# Designing a minibinder against NuoE

The target is NADH-quinone oxidoreductase subunit NuoE.

Target sequence: MHIPEDNPQYKALKREIIRYRRKPGPLIQVLHRAQEIFGYLPKEVQFFVAKELNVPLSSVYGVVTFYNFFRTEPVAKHIINICMGTACHVKGAANVAEALSRELGIKIGETTEDKMFTLSTARCFGACGLAPVMMINDEVYGKLTPEKAVEIVKKYREEHGGA

Starting minibinder: GVERELERLMRRYARLSEDDYEEKLRVAREFYRKLREVLGEREARRMKRRADREFERHRRRGDPYQAMNALFQKMYRGMLEIRRRQ

Here is the predicted structure of the unmutated complex.
Amino acid sequence: MHIPEDNPQYKALKREIIRYRRKPGPLIQVLHRAQEIFGYLPKEVQFFVAKELNVPLSSVYGVVTFYNFFRTEPVAKHIINICMGTACHVKGAANVAEALSRELGIKIGETTEDKMFTLSTARCFGACGLAPVMMINDEVYGKLTPEKAVEIVKKYREEHGGA
Amino acid sequence: GVERELERLMRRYARLSEDDYEEKLRVAREFYRKLREVLGEREARRMKRRADREFERHRRRGDPYQAMNALFQKMYRGMLEIRRRQ
């Protein structure tokens, strides 16, 4: 399984792995942080954690499937994560978040009634050169304006909204 | 029979070192699988929810790792339920 090096969610997770690597019980702590960053723990993320911590994938899967807190399926079809780190905030991430909240009719942390979108924020993805940035699932969208962000989300809605 | 198998699993869990969470969870998963075979799905789920509540408690304290230390006591409660039925 191949993981893109430039993905800001994976960059953020790598920093958490380095942070916890020397502490007791790094696997569970890293998986907790991974779920905050990605919204859930797909197999790609589980593999990345296993590789970076040098633990068997079966150990990662064992933790993820034992405790009900961990999710291997997303809450919504599309998870929108807006970077709210310091650099993104300075460059207007809050305006992007507000525009998306208005477009989707939900607040940050909520999921649309049709389960199509979850609107979320996360700490820095490590993509500050692209700020303001958001991710929808594993796709990165940078140099956002409120209008661009709404346009992107509308395209996702059109692609899936009629079905 | 089943009670002796569950006791064997609990002893194995208790002997594992603090950081051997991979083997601890493998043993715990087998323990709860055996509970399901004896008590049925509903009761086994009830017992497992106790372990999930302990995980949530420790997670909120910023230390989800400690849920592994508490898991033994939740497994023991499942054993007591088996003994009560027999």
């Amino acid at each position: 399984m191949h993981i893109p090096e430039d993905n800001p969610q994976y960059k953020a997770l790598k920093r958490e792995i380095i942070r916890y690597r020397r502490k007791p019980g790094p696997l569970i702590q890293v998986l907790h942080r991974a779920q905050e960053i990605f919204g859930y723990l797909p197999k790609e993320v589980q593999f990345f954690v296993a590789k970076e911590l040098n633990v068997p994938l079966s150990s990662v899967y064992g933790v993820v499937t034992f405790y009900n807190f961990f999710r291997t399926e997303p809450v919504a079809k599309h998870i929108i994560n807006i970077c709210m780190g310091t650099a993104c905030h300075v460059k207007g991430a809050a305006n992007v978040a507000e525009a998306l909240s208005r477009e989707l009719g939900i607040k940050i942390g909520e999921t649309t009634e049709d389960k199509m979108f979850t609107l979320s924020t996360a700490r820095c993805f490590g993509a500050c050169g692209l700020a303001p940035v958001m991710m929808i699932n594993d796709e990165v969208y940078g140099k956002l304006t409120p209008e661009k962000a709404v346009e992107i989300v509308k395209k996702y809605r059109e692609e899936h909204g009629g079905a | 029979g089943v009670e002796r198998e569950l006791e064997r699993l609990m002893r194995r869990y208790a002997r594992l070192s603090e950081d051997d969470y991979e083997e601890k969870l493998r043993v715990a998963r087998e323990f709860y699988r055996k509970l399901r075979e004896v008590l049925g799905e509903r009761e086994a789920r009830r017992m497992k929810r106790r372990a999930d509540r302990e995980f949530e408690r420790h997670r909120r304290r910023g230390d989800p790792y400690q849920a592994m230390n508490a898991l033994f006591q939740k497994m023991y409660r499942g054993m007591l339920e088996i003994r009560r039925r027999q």

All structures and outcomes below come from computational prediction, and none has been checked by experiment.

## Mutant 1: K48Q

K48Q replaces a positively charged lysine in the binder's third helix with a neutral glutamine. The starting design has no reliable placement on the target, so Lys48 has no assignable partners.

The mutation is computed to be unfavorable. The mutant cannot be placed reliably either, which leaves no contacts to explain the result. The starting design remains the running best.

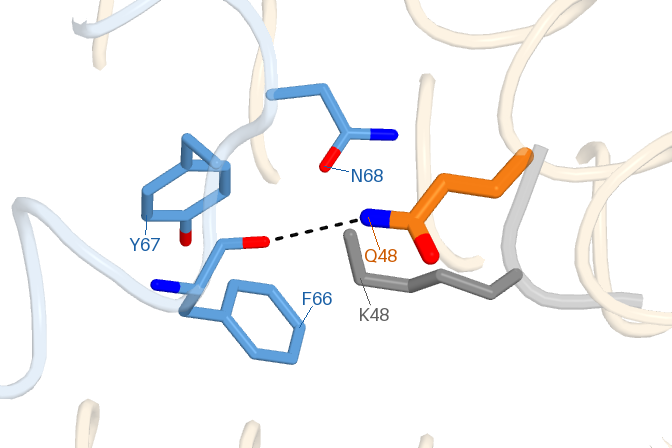
K48Q near target Phe66, Tyr67 and Asn68, with the old side chain in gray, the new one in orange and target residues in blue. In every panel, a dashed line is a polar contact in that particular model; only those that persist from model to model count as bonds in the text.

## Mutant 2: F55Y and A67L

F55Y adds a hydroxyl to a ring in binder helix 3, and A67L enlarges a small side chain in helix 4. Neither original residue has known contacts.

Together they are computed to be unfavorable. The binder's position is still uncertain, and we cannot say which mutation is responsible. Both are dropped.

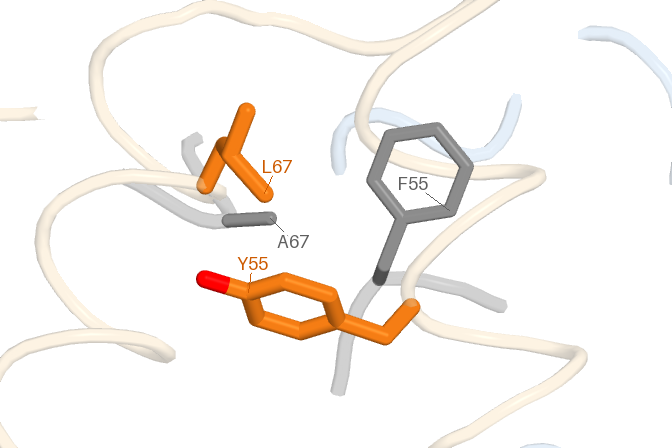
F55Y and A67L, with the old binder laid onto the new pose and no target residue close enough to be drawn.

## Mutant 3: Y13W and P64I

Y13W puts a larger aromatic group in binder helix 1, while P64I exchanges a rigid proline in helix 4 for a branched hydrophobic residue. What Tyr13 and Pro64 might touch is unknown at this stage.

This pair is computed to be unfavorable. No dependable complex emerges to suggest a reason, and the starting sequence stays.

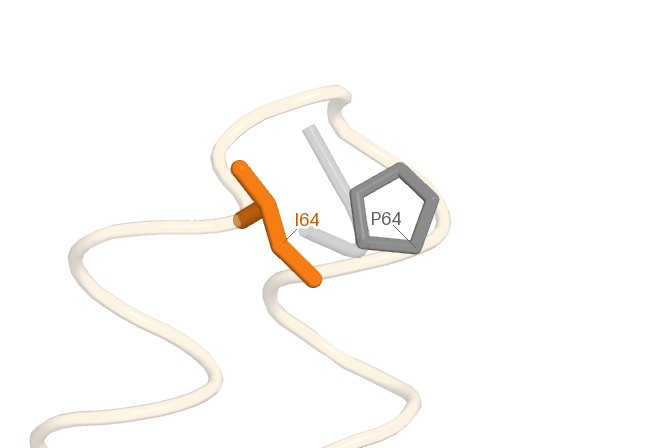
P64I, with the old binder laid onto the new pose and no target residue near enough to show.

## Mutant 4: R59Y

R59Y swaps a flexible, charged arginine in binder helix 3 for an aromatic tyrosine. Arg59 has no established target partner.

Relative to the start, the change is computed to be unfavorable and is discarded. The docking remains unresolved, so we learn little about what this position needs.

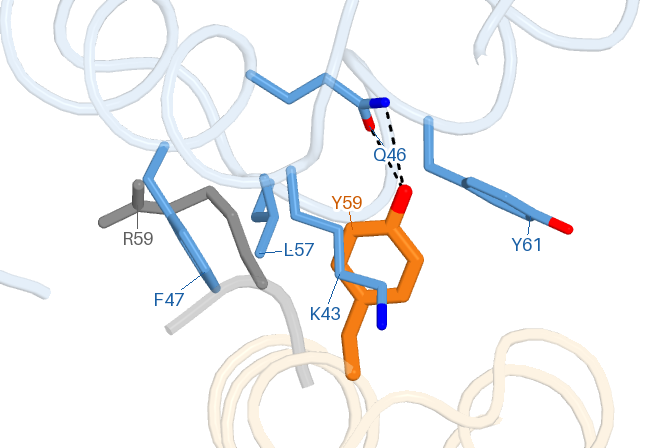
R59Y beside target Lys43, Gln46, Phe47, Leu57 and Tyr61, with the old binder laid onto the new pose.

## Mutant 5: L25Y

L25Y replaces a leucine in binder helix 2 with a tyrosine. Like the rest of the starting design, Leu25 has no defined contacts.

The substitution is computed to be favorable, and the binder now takes a well-defined position. Tyr25 lies against target Gly62, Val63, Phe66 and Tyr67, and hydrogen-bonds to the backbone of Gly62 and Val63.

Tyrosine probably suits this site in two ways. Its ring can cover a hydrophobic, aromatic surface, and its hydroxyl can reach backbone left accessible by glycine's lack of a side chain. Leucine offers no such polar group. L25Y becomes the running best.

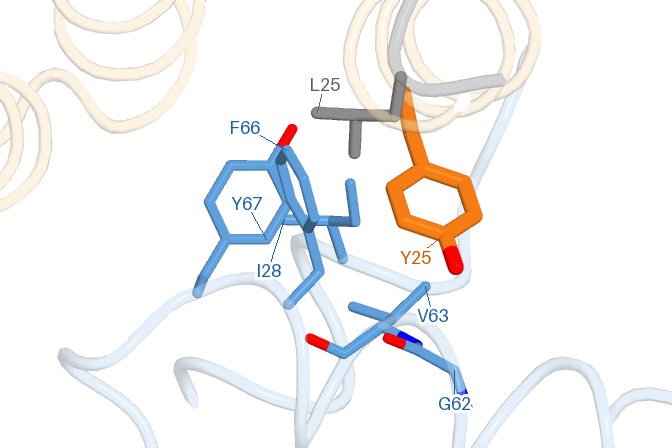
L25Y among target Ile28, Gly62, Val63, Phe66 and Tyr67, with the old binder laid onto the new pose.

## Mutant 6: A28S

A28S adds a hydroxyl to a small residue in binder helix 2. In the running best, Ala28 rests against target Phe66.

The mutation is computed to be roughly neutral. Ser28 keeps the same contact, suggesting that a small side chain fits here and that the hydroxyl adds little beside a nonpolar ring. Alanine is retained.

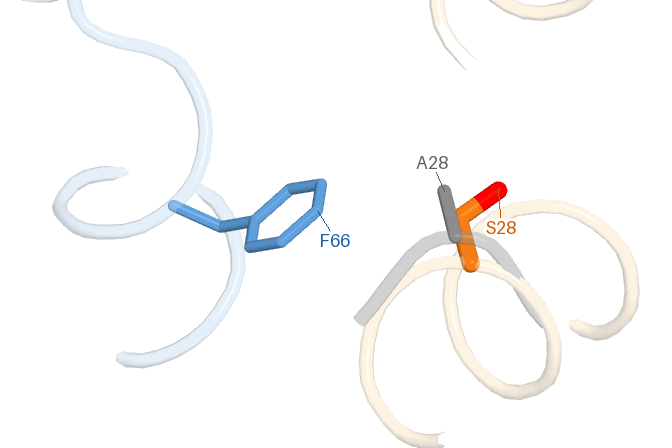
A28S next to target Phe66.

## Mutant 7: E22D and M75G

E22D shortens an acidic side chain in binder helix 2, and M75G removes a side chain from helix 4. Glu22 contacts target Gly25 and hydrogen-bonds to the backbone of target Leu27. Met75 only grazes target Phe66.

The combination is computed to be strongly unfavorable, and the binder loses its defined placement. Aspartate may be too short to reach the target backbone, while glycine tends to destabilize helices and could leave a cavity. Either could account for the result, and neither is kept.

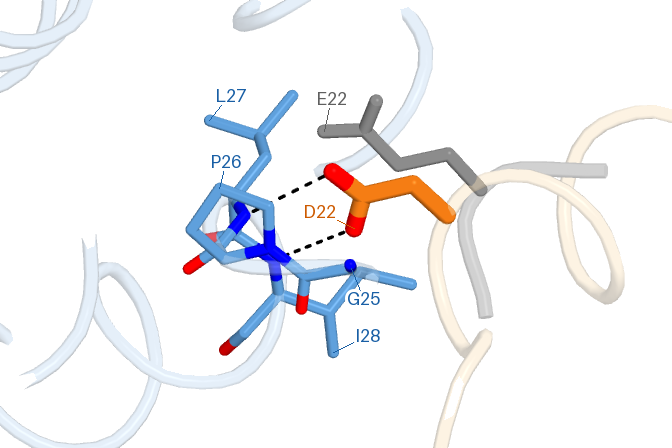
E22D near target Gly25, Pro26, Leu27 and Ile28.

## Mutant 8: A28H and I82V

A28H introduces an imidazole ring where binder Ala28 meets target Phe66. I82V trims Ile82 in helix 4, which has no consistent contact with the target.

The double mutant is computed to be unfavorable, and its position on the target is uncertain. Since serine is tolerated at binder position 28, histidine may simply be too bulky, although an effect of I82V cannot be excluded. L25Y remains the running best.

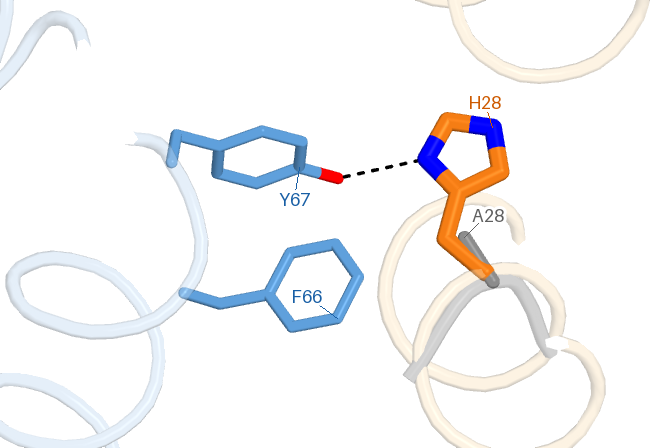
A28H beside target Phe66 and Tyr67.

## Mutant 9: Y32H

Y32H substitutes a smaller, more polar ring in binder helix 2. The original Tyr32 leans on target Phe66.

This single change is computed to be strongly unfavorable, leaving no trustworthy arrangement of the complex. Histidine likely covers the phenylalanine less well and costs more to remove from water, so one aromatic residue need not stand in for another. Tyr32 stays.

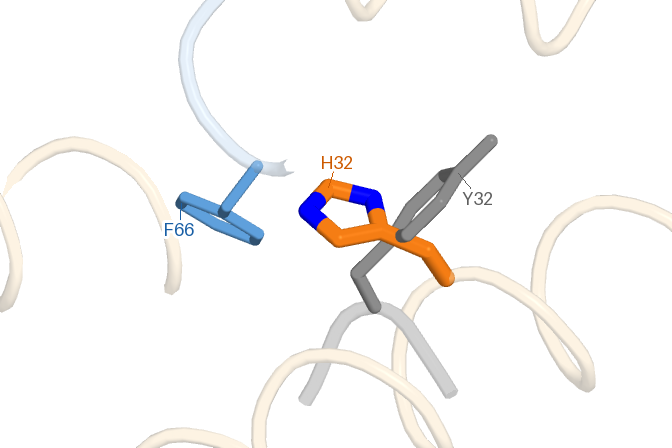
Y32H alongside target Phe66.

## Mutant 10: D52N

D52N turns a carboxylate in binder helix 3 into an amide of nearly the same size. Asp52 sits against target Asn68.

Removing the charge is computed to be unfavorable, and the binding geometry becomes uncertain. With shape almost unchanged, chemistry is the likely cause. Aspartate may be a better hydrogen-bond acceptor for this target loop, or it may stabilize nearby basic residues in its own helix. The mutation is set aside.

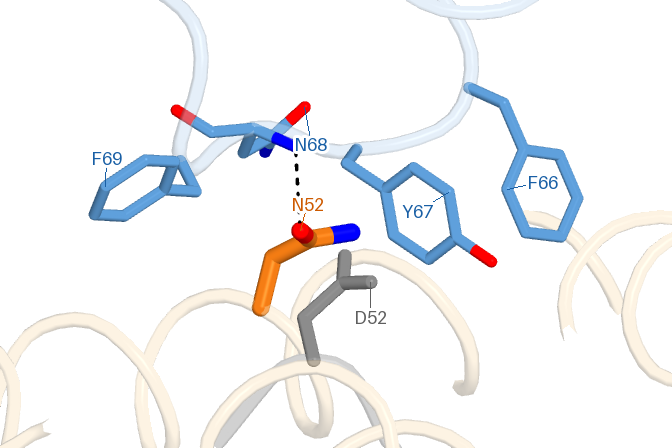
D52N near target Phe66, Tyr67, Asn68 and Phe69.

## Mutant 11: K48L

K48L places a leucine in binder helix 3. In the running best, Lys48 runs alongside target Phe66 and hydrogen-bonds to its backbone.

The replacement is computed to be strongly unfavorable, and the binder no longer settles in a reliable position. Lysine probably does double duty, with its carbon chain against the target residue and its amine at the backbone carbonyl. Leucine cannot make that bond. The earlier glutamine also lacks lysine's reach and charge, though it comes from a design without a defined interface. Lys48 is kept.

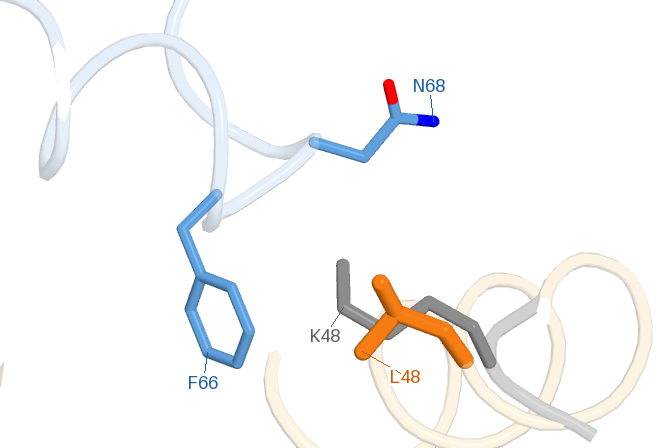
K48L near target Phe66 and Asn68, with the mutant laid onto the earlier design's pose.

## Mutant 12: E56S and L71F

E56S shrinks and neutralizes a residue in binder helix 3, and L71F introduces an aromatic ring in helix 4. Glu56 only brushes target Phe69, whereas Leu71 contacts target Phe66 and Tyr67.

The pair is computed to be favorable. Ser56 and Phe71 have the same partners as their predecessors. Elsewhere, binder Asp52 gains a hydrogen bond to the backbone of target Asn68, and binder Tyr25 loses its bond to target Val63.

Phenylalanine may fit the target's aromatic rings better, and serine may spare a charge beside a hydrophobic surface, but their contributions cannot be separated. Both join L25Y in the new running best.

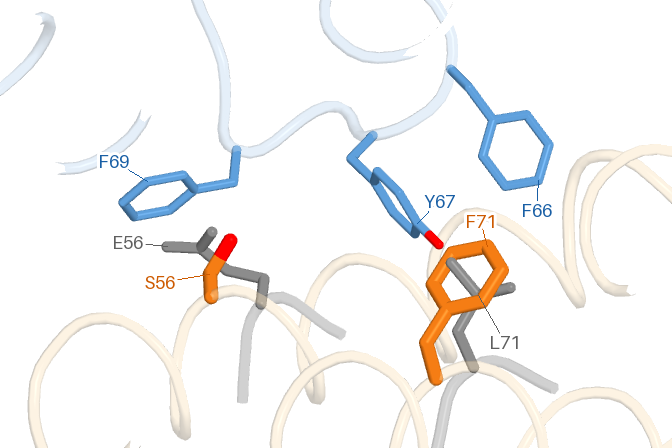
L71F and E56S with target Phe66, Tyr67 and Phe69.

## Mutant 13: F55W

F55W enlarges an aromatic residue in binder helix 3. Phe55 lies against target Tyr67 and Phe69.

The larger ring is computed to make essentially no difference. Trp55 touches the same target residues, while binder Tyr21 loses contact with target Gly25. There appears to be room for tryptophan but no net benefit from it, so Phe55 remains.

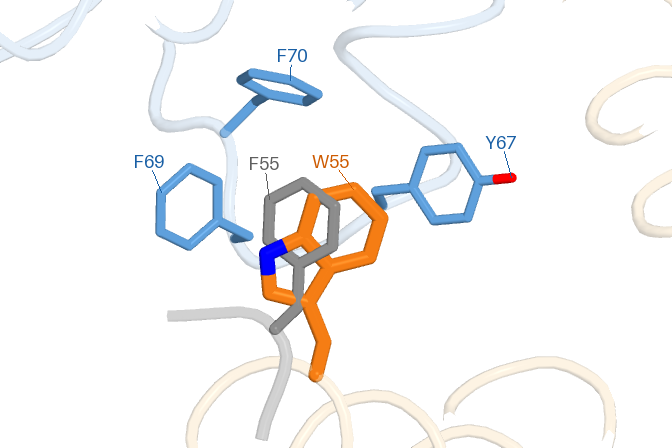
F55W among target Tyr67, Phe69 and Phe70.

## Mutant 14: R59M

R59M replaces arginine with a flexible, uncharged methionine in binder helix 3. In the running best, Arg59 hydrogen-bonds to target His32 and contacts both that residue and target Phe69.

The mutation is computed to be favorable. Met59 keeps both partners, adds target Phe70 and hydrogen-bonds to His32 through its own backbone. Nearby, binder Ser56 sits more fully against target Phe69, binder Pro64 meets target His32, and binder Tyr65 meets target Ile28.

A slender nonpolar chain probably fits among these rings more easily than a charged guanidinium group. The earlier tyrosine is bulkier, but without a defined interface it makes a weak comparison. R59M is carried into the running best.

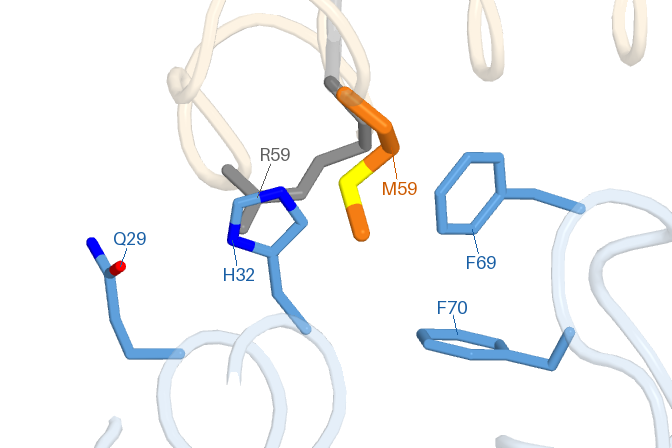
R59M with target Gln29, His32, Phe69 and Phe70.

## Mutant 15: F71W

F71W puts a double ring in binder helix 4, where Phe71 contacts target Phe66 and Tyr67.

The change is computed to be about neutral. Trp71 keeps both partners, but binder Tyr21 moves off target Gly25, and binder Asp52 loses its hydrogen bond to the backbone of target Asn68. Any gain from the larger surface may be offset by these shifts. Phe71 stays.

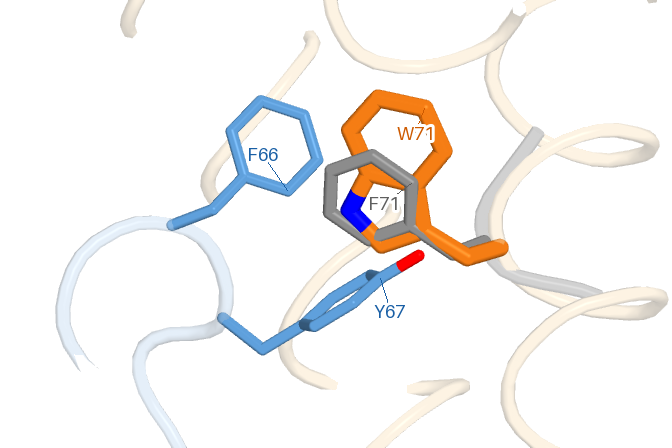
F71W beside target Phe66 and Tyr67.

## Mutant 16: R29D and M59L

R29D reverses a charge in binder helix 2, where Arg29 lies against target Phe66. M59L introduces a branched side chain in helix 3, where Met59 contacts target His32, Phe69 and Phe70 and uses its backbone to hydrogen-bond to His32.

Together the mutations are computed to be unfavorable. Asp29 still touches Phe66, and Leu59 keeps methionine's interactions while adding target Ile28. Binder Arg60 also reaches target Phe69. However, binder Tyr25 loses its hydrogen bond to target Gly62, and binder Pro64 and Tyr65 part from target His32 and Ile28, respectively.

A carboxylate may suit an aromatic face less well than arginine does, or leucine's branch may nudge the binder out of position. The two effects cannot be told apart, and neither mutation is kept.

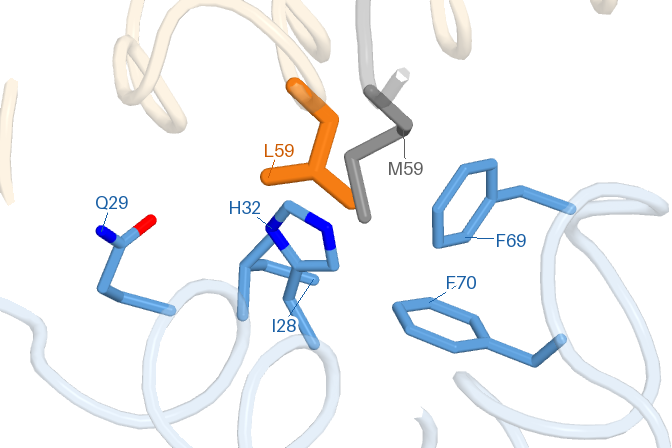
M59L with target Ile28, Gln29, His32, Phe69 and Phe70.

## The final design

The overall best is mutant 14, which carries L25Y, E56S, R59M and L71F. It is computed to be far more favorable than the start and has a confidently predicted interface.

Final minibinder: GVERELERLMRRYARLSEDDYEEKYRVAREFYRKLREVLGEREARRMKRRADREFSRHMRRGDPYQAMNAFFQKMYRGMLEIRRRQ

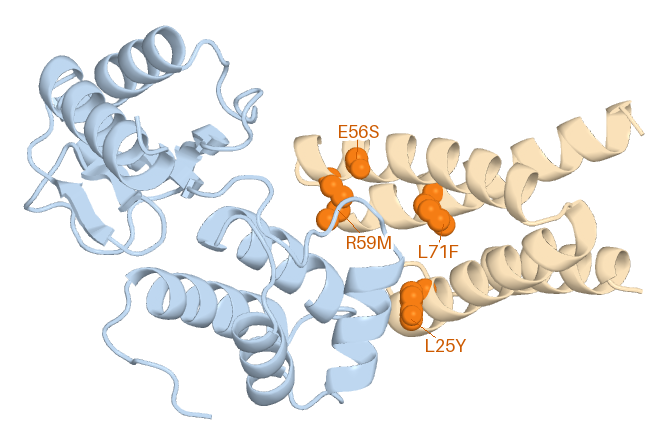
The whole final complex, with the target in pale blue, the binder in pale orange and side chains that differ from the start as orange spheres.

## What this target wants from a binder

The predictions favor covering the target's aromatic patch of Phe66, Tyr67, Phe69 and Phe70 while hydrogen-bonding to the backbone in and beside it. On the binder, that means tyrosine at 25, reaching target Gly62, and tyrosine at 32, against target Phe66. Lys48 and Asp52 supply backbone hydrogen bonds to target Phe66 and Asn68.

At binder position 59, the predictions prefer a flexible nonpolar methionine to arginine. Phenylalanine suffices at 55 and 71, where tryptophan adds nothing, and small residues suit 28. Ser56 and Phe71 are supported as a pair. Binder Pro64, Tyr65 and Met68 extend the interface onto target Ile28 and its neighbors.

The predictions argue against histidine at binder position 32, replacing Lys48 with leucine or glutamine, and neutralizing Asp52. Bulk at 28, a shorter acid at 22, glycine at 75, aspartate at 29 and leucine at 59 also call for caution, though each is tested only alongside another mutation.